# A minibinder against a bacterial PIN domain-containing protein

The starting design is a helical minibinder of 78 residues that rests its first and fourth helices on a largely helical face of its target, a bacterial PIN domain-containing protein. None of these binders has been made or assayed; all structures and binding effects are computed predictions.

Target sequence: MTARFGIDTSILVRLVTGDPEDGFEHCVRRLTALIEREDAEVFASNQVIGETYIALQHHYGVSKPDARAALASVLKSGLVAPLNGAGVFAALEAGAGCGLLDRLIADDYRRAELTTLTLDRKMGGLPQVRRL

Starting binder: MKKLIEYLEKKYKKDKEKIFGKSFETKKEAGKYLIEKYPELKEGLTAEEIKEKLLEKFPGKPLLTGFLAYQVQDYRNN

Predicted structure:
């Protein structure tokens, strides 16, 4: 049976930034070993993706477009995949409308087969999202 | 912030050369090659389904096949 793991924000931040270098190298080595030697699958939740998105901007001074691109690159790396599947890339690539965190919230509820309710007009334009 | 991709590309370059007898200059080139060689990958499959089919062909390479699955999907969608 394939073991399935989720990573937390500390790991995803290191994978995206490479900082600190020894922590980055440790994460890459250990995750690679899990996948190659133990036939594991490794995932990041929308919460972890969102927290990393904020940390990149506020702790590392990374612009929103650059943070989105960096997250997308890591999640397509083969080392970590988005827990909710490839649909998360549409959220990362969106250039207009509501922000990434709103899209990740709606995506979590969509995955649980819920319609999201919101007071935000822009968020209400998303699929399976309804203004309250 | 490209450090992970640079590291993995070096690792994957060796694997791709060993398995396919060539390296690829771009992600688009790799996706094109795989769809041409394995036409069943063209059929609107999710990245997870593409990975599964690639693992059937290369069962010892779960890391590489996960990476290639997104390159195939990206090429097909563009």
């Amino acid at each position: 049976m394939t073991a399935r793991f989720g990573i937390d924000t500390s790991i995803l931040v290191r994978l995206v930034t490479g900082d600190p270098e020894d922590g980055f190298e440790h994460c890459v080595r250990r995750l690679t070993a899990l996948i190659e030697r133990e036939d594991a699958e490794v995932f990041a939740s929308n919460q972890v993706i969102g927290e990393t998105y904020i940390a990149l901007q506020h702790h590392y001074g990374v612009s929103k477009p650059d943070a989105r691109a960096a997250l997308a690159s890591v999640l397509k790396s083969g080392l970590v995949a988005p827990l909710n599947g490839a649909g998360v890339f549409a959220a990362l690539e969106a250039g207009a409308g509501c922000g990434l965190l709103d899209r990740l919230i709606a995506d979590d509820y969509r995955r649980a087969e819920l319609t999201t309710l919101t007071l935000d007009r822009k968020m209400g334009g998303l699929p399976q999202v309804r203004r309250l | 912030m490209k450090k992970l991709i640079e590291y993995l590309e070096k690792k994957y370059k060796k694997d791709k050369e060993k398995i396919f007898g060539k390296s690829f200059e771009t992600k688009k080139e790799a996706g094109k090659y795989l769809i041409e060689k394995y036409p069943e990958l063209k059929e609107g499959l999710t990245a997870e389904e593409i990975k599964e089919k690639l693992l059937e062909k290369f069962p010892g390479k779960p890391l590489l096949t996960g990476f290639l699955a997104y390159q195939v999907q990206d090429y097909r969608n563009n």

On helix 1, binder L4 sits against a nonpolar patch formed by target F24, V74 and L79, while binder K3 and K11 pair with target E21 and E36. Helix 4 runs from target I35 and E36, past the loop around target S77, to target K76 and F89. Each variant is made from the best design so far and compared with it, and every replacement is in the binder.

## Polar contacts on helices 1 and 4

The first variant, D74->L, replaces the helix 4 aspartate that forms a salt bridge with target K76. The predicted effect is negative, and the binder can no longer be placed reliably. Leucine is similar in shape but uncharged, so it probably leaves the lysine without a partner.

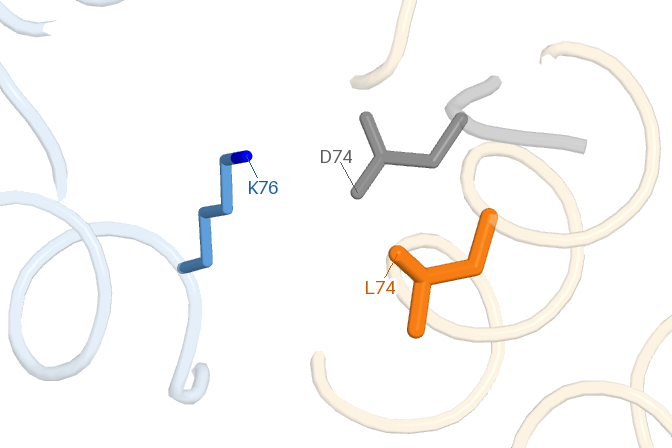
D74->L beside target K76, with the old side chain in gray, the new one in orange and target residues in blue. These views use one predicted model apiece and draw its polar contacts as dashes; the text counts only contacts that most of the models share.

Binder K3 lies against target E21 and F24 and forms a salt bridge with the glutamate. K3->W has a negative predicted effect and leaves the binding mode uncertain. An indole could in principle stack on the phenylalanine, but it cannot pair with a carboxylate and may be too bulky here.

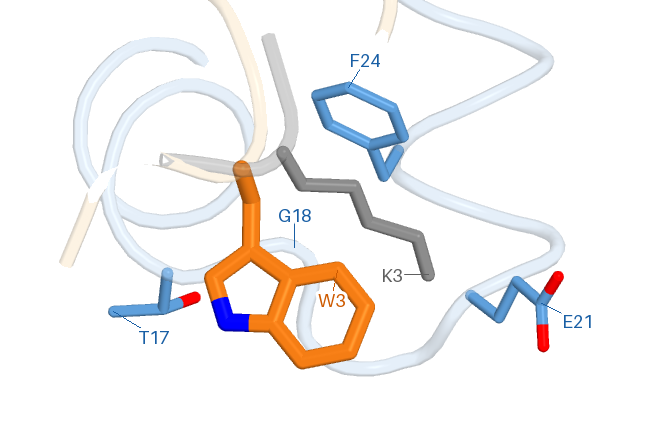
K3->W with target T17, G18, E21 and F24.

Y12->S/D74->G shortens a tyrosine that hydrogen-bonds to the backbone of target S77 and removes the partner of target K76. The predicted effect is negative, with no dependable model of the complex. Serine probably cannot reach as far, and glycine may loosen the helix as well as losing the charge; either could be responsible.

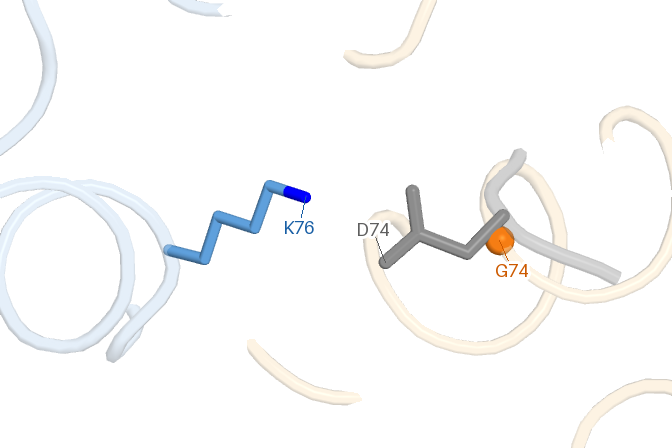
D74->G near target K76, with the variant superimposed on the earlier design's pose.

## The nonpolar face of helix 1

L4->Y puts a phenol where leucine meets target F24, V74 and L79. Here the predicted effect is strongly negative, and no convincing placement emerges. The ring is likely too large, and its hydroxyl would be costly to bury among hydrocarbon side chains.

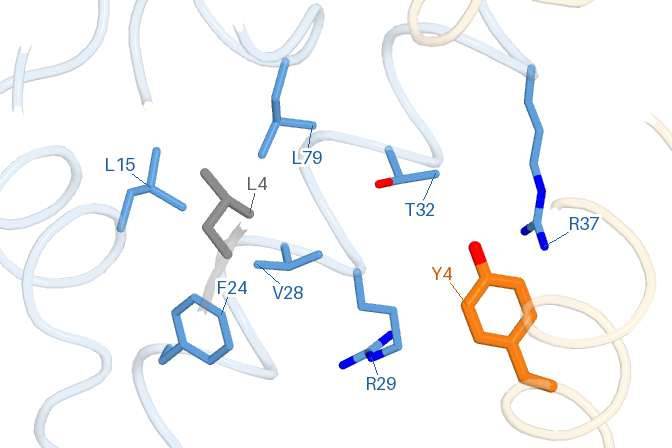
L4->Y overlaid on the earlier pose, with target residues including L15, F24, V28 and L79.

L4->I offers the same patch an isomer of leucine. The predicted effect is negative, and the binder's position becomes uncertain. Since size and hydrophobicity hardly change, shape is the likely cause: isoleucine branches closer to the backbone and is somewhat less comfortable in a helix.

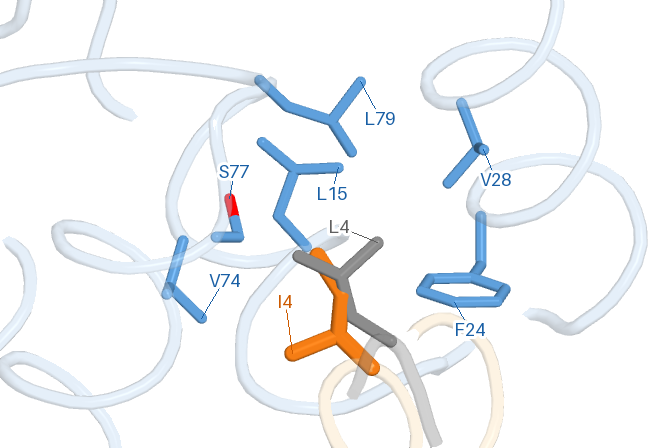
L4->I among target L15, F24, V28, V74, S77 and L79.

One turn along, L8->N changes the leucine resting on target S77. This gives a negative predicted effect and no trustworthy set of contacts. Although an amide can hydrogen-bond to serine, asparagine offers less packing surface and is a poor helix former, which may matter more.

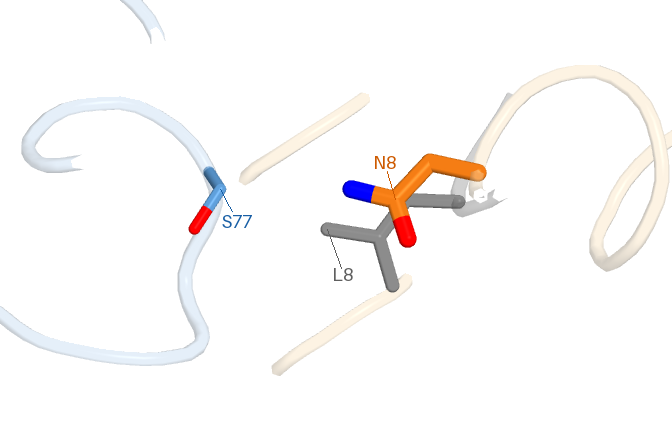
L8->N next to target S77.

## Helix 4 and the binder's N-terminal contacts

Binder L63 nestles among target T32, I35, E36 and L79, and binder F67 covers target S77. For L63->G/F67->N, the predicted effect is negative and the complex is poorly defined. Helix 4 loses much of its nonpolar surface, a plausible cause, though the two replacements cannot be weighed separately.

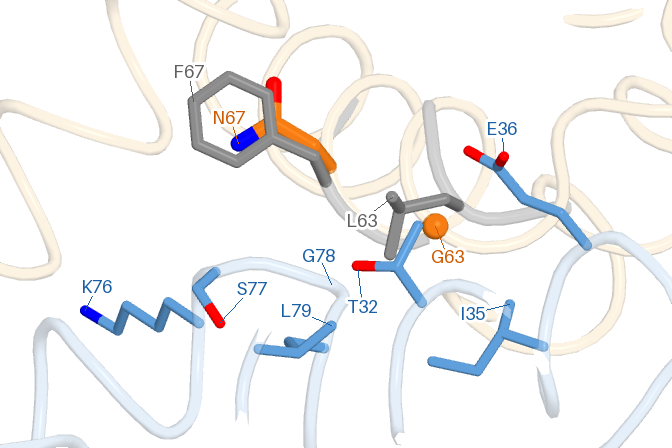
L63->G/F67->N with target T32, I35, E36 and K76 through L79.

D74->Y sets an aromatic ring in place of the carboxylate facing target K76. Its predicted effect is negative, without a reliable binding mode. Lysines can lie favorably on aromatic rings, but together with the leucine result this suggests that the position prefers a charge pair.

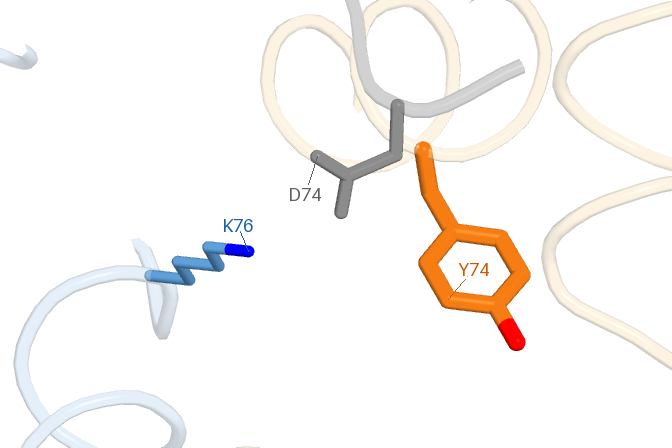
D74->Y and target K76, with the variant laid over the earlier pose.

L4->D/F67->W brings an acid to the patch of target F24, V74 and L79 and enlarges the ring over target S77. The predicted effect is strongly negative, and the binder finds no clear seat. Burying a charge in that patch is the obvious suspect, although the tryptophan may contribute.

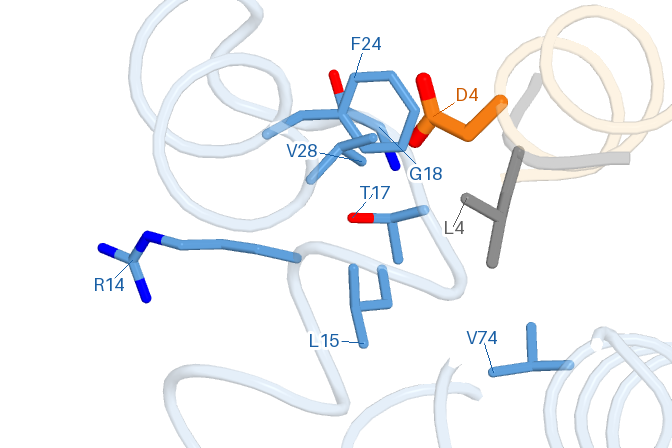
L4->D superimposed on the earlier pose, with target residues including L15, F24, V28 and V74.

Binder Y7 touches target V28, while binder Y70 lies against target K76 and F89. Changing both, as Y7->I/Y70->E, has a negative predicted effect, and the new contacts cannot be read with confidence. Any attraction between glutamate and the target lysine apparently fails to make up for losing the two rings.

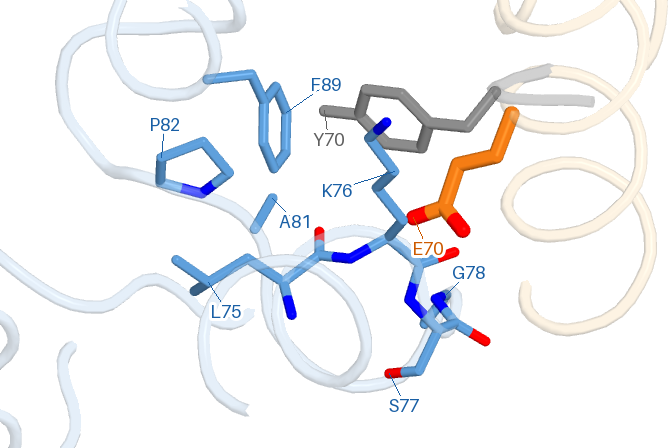
Y70->E overlaid on the earlier pose, with target residues including K76, P82 and F89.

F67->L keeps a nonpolar side chain over target S77 but makes it smaller and aliphatic. The predicted effect is negative, with the docking left unresolved. A flat ring may cover this target loop better than a branched chain does.

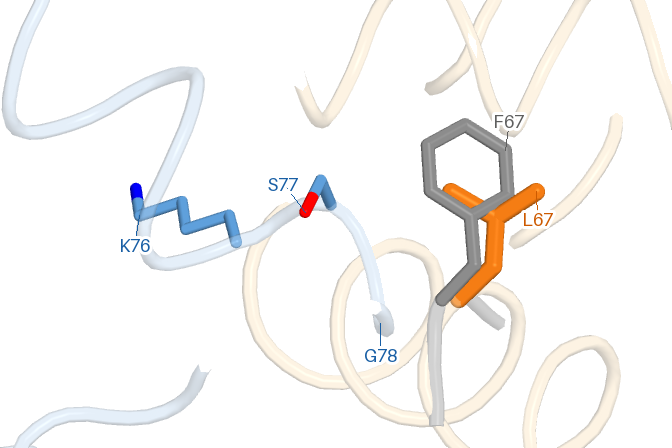
F67->L laid onto the earlier pose beside target K76, S77 and G78.

L4->F presents an unsubstituted ring to target F24, V74 and L79. The predicted effect comes out negative, though less so than with tyrosine, and placement is again unreliable. This fits a patch that suits leucine's shape and penalizes added polarity further.

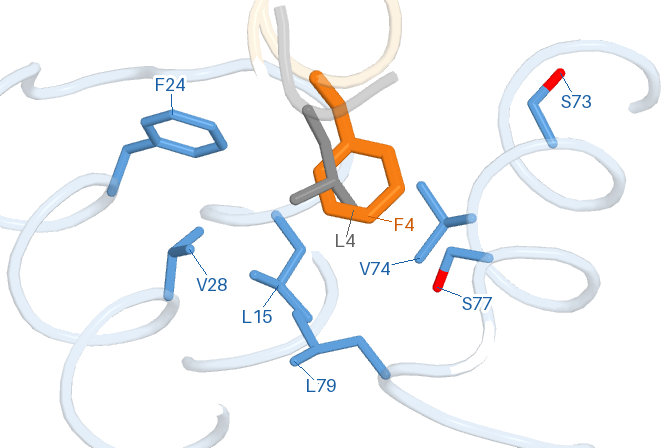
L4->F with target residues including F24, V28, V74 and L79.

Binder M1 reaches target V16, T17, V62 and A70. M1->W/D74->W puts tryptophan both there and opposite target K76. The predicted effect is negative, and no well-defined complex results. A rigid indole may fit poorly where methionine can bend, but the lost salt bridge could be explanation enough.

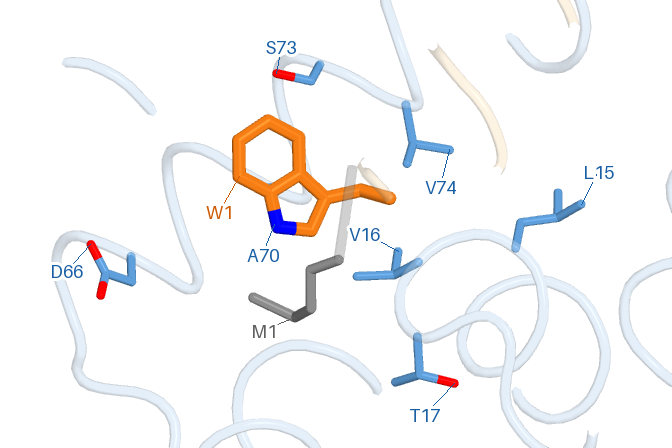
M1->W with target residues including V16, T17, D66 and A70.

The starting design is still the best design so far when F67->Y adds a hydroxyl to the ring on target S77. The predicted effect is strongly positive, and the replacement is carried forward. Binder Y67 rests on the same serine, and on helix 3, binder K51 gains a salt bridge with target E41. Tyrosine may suit this polar loop by keeping the flat ring while adding a polar tip. No new hydrogen bond from the hydroxyl appears, however, so the local contacts do not explain the size of the gain.

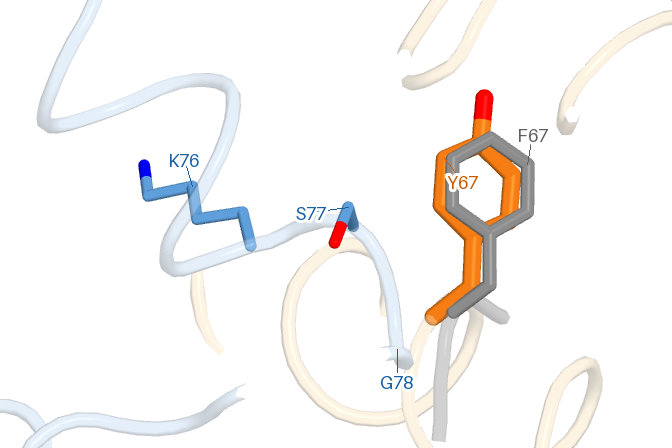
F67->Y against target K76, S77 and G78.

## Charged positions around the interface

In the Y67 design, K11->H/A47->Y changes the lysine paired with target E36 and a helix 3 alanine with no consistent target contact. The predicted effect is strongly negative. Binder H11 hydrogen-bonds to target E36, and binder Y47 remains unengaged. Binder M1 picks up target V16 and T17, and binder Y7 picks up target F24, yet these do not compensate. Trading a salt bridge for a mostly neutral histidine may be costly, but the tyrosine could also be at fault.

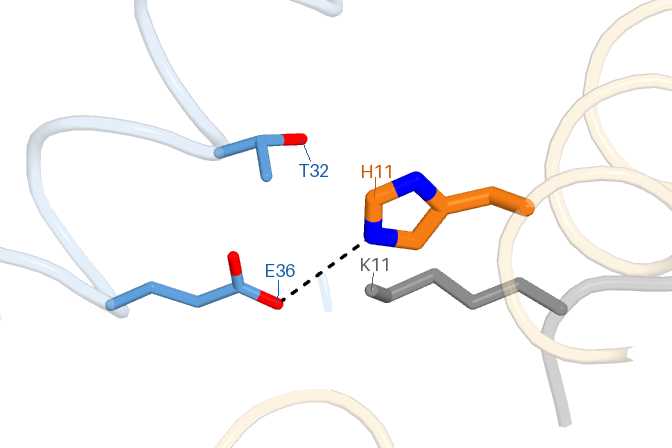
K11->H with target T32 and E36.

K3->N/A47->Y combines the same helix 3 replacement with a change to the lysine that, in the best design so far, lies along target G18 and F24. A strongly negative predicted effect follows. Binder N3 makes no lasting contact, and binder Y47 only grazes target A86. Binder M1 and K2 engage target T17 and G18, including a backbone hydrogen bond, while binder M1, L8 and P62 lose target A70, S77 and E36, respectively. The shorter side chain may let the N-terminus shift, although A47->Y, common to both variants, is never tested alone.

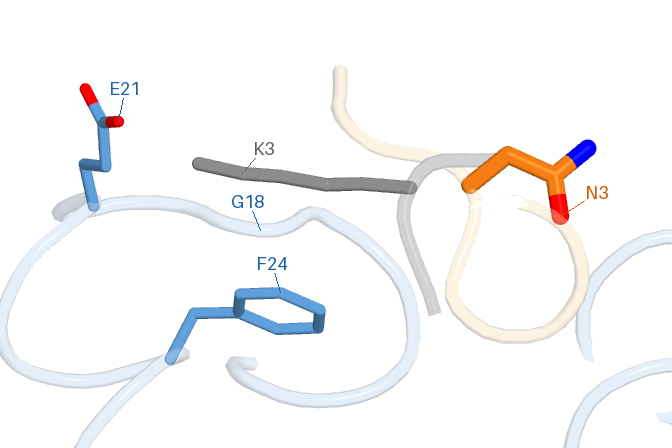
K3->N with target G18, E21 and F24.

D15->E adds one methylene to a helix 1 residue that has no regular contact with the target. The predicted effect is strongly negative. Binder E15 makes no such contact either, but the bridge from binder K51 to target E41 disappears. An indirect shift within the binder is possible; nothing local accounts for it.

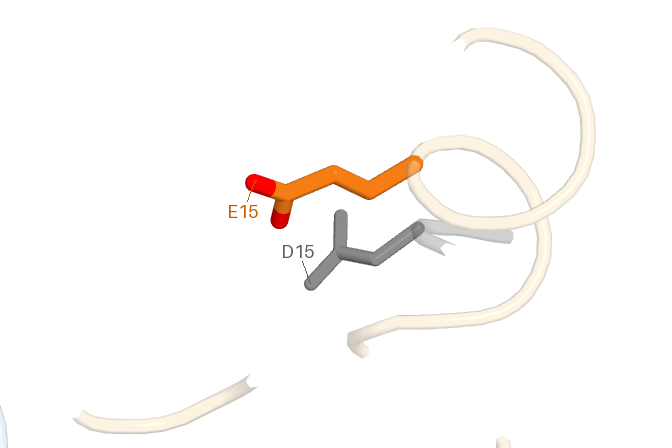
D15->E, with no target residue near enough to show.

K18->E/K51->R reverses a charge away from the interface on helix 1 and exchanges the lysine paired with target E41. Together they have a negative predicted effect. Binder R51 keeps the salt bridge, binder E18 stays off the target, and binder M1 gains target V16 and T17. The contacts leave this result unexplained, but keeping that bridge is evidently not sufficient.

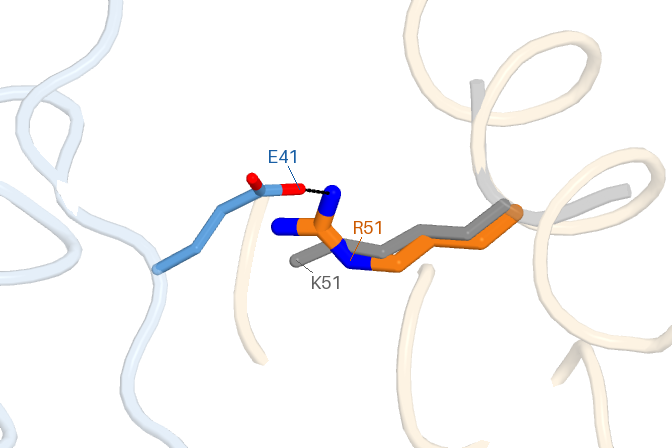
K51->R opposite target E41.

E52->K/R76->K reverses a charge on helix 3 and swaps one basic residue for another on helix 4, at positions with no persistent target contact. The predicted effect is positive, and both replacements are kept. Neither new lysine engages the target, and the only contact gained is between binder M1 and target V16. A more positive binder might suit the target's acidic E36 and E41, but the contacts offer no clear explanation, and neither replacement can be credited alone.

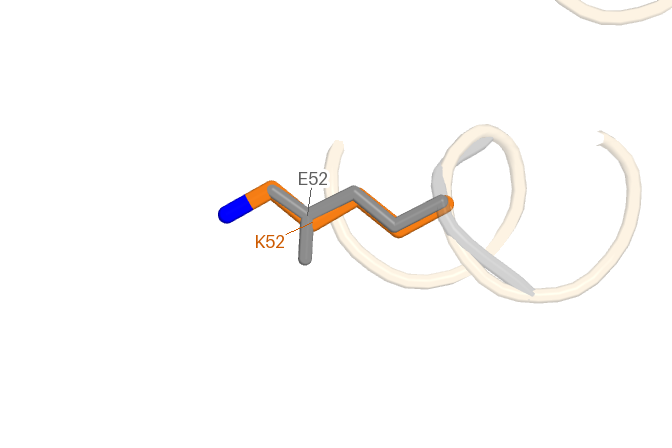
E52->K, with no target residue close enough to draw.

## The interface as a whole

The best design overall carries E52->K/F67->Y/R76->K. Relative to the start, the predicted effect is strongly positive, and the interface is modelled with confidence.

Final binder: MKKLIEYLEKKYKKDKEKIFGKSFETKKEAGKYLIEKYPELKEGLTAEEIKKKLLEKFPGKPLLTGYLAYQVQDYKNN

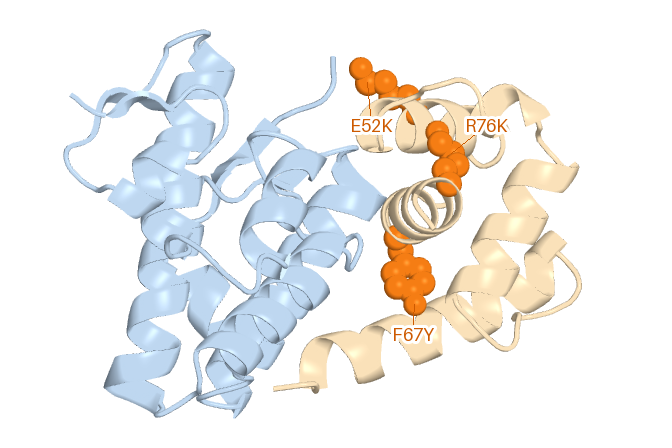
The final complex, with the target in pale blue, the binder in pale orange and side chains that differ from the start as orange spheres.

On binder helix 1, the predictions favor leucine at position 4 against target F24, V28, V74 and L79, leucine at 8 on target S77, and lysine at 3 along target G18 and F24. On helix 4, they favor tyrosine at 67 over target S77 and aspartate at 74 opposite target K76.

Support for the other contacts is less direct, because those positions change only in pairs. The favored binder keeps nonpolar M1 and L63, tyrosines at 7, 12 and 70, and lysines at 11 and 51 facing target E36 and E41.

The predictions argue against aromatic, beta-branched or probably charged residues at binder position 4, against losing the ring at 67, and against removing the charge at 74. Positions outside the interface also deserve care, since even a conservative replacement there can sharply weaken predicted binding.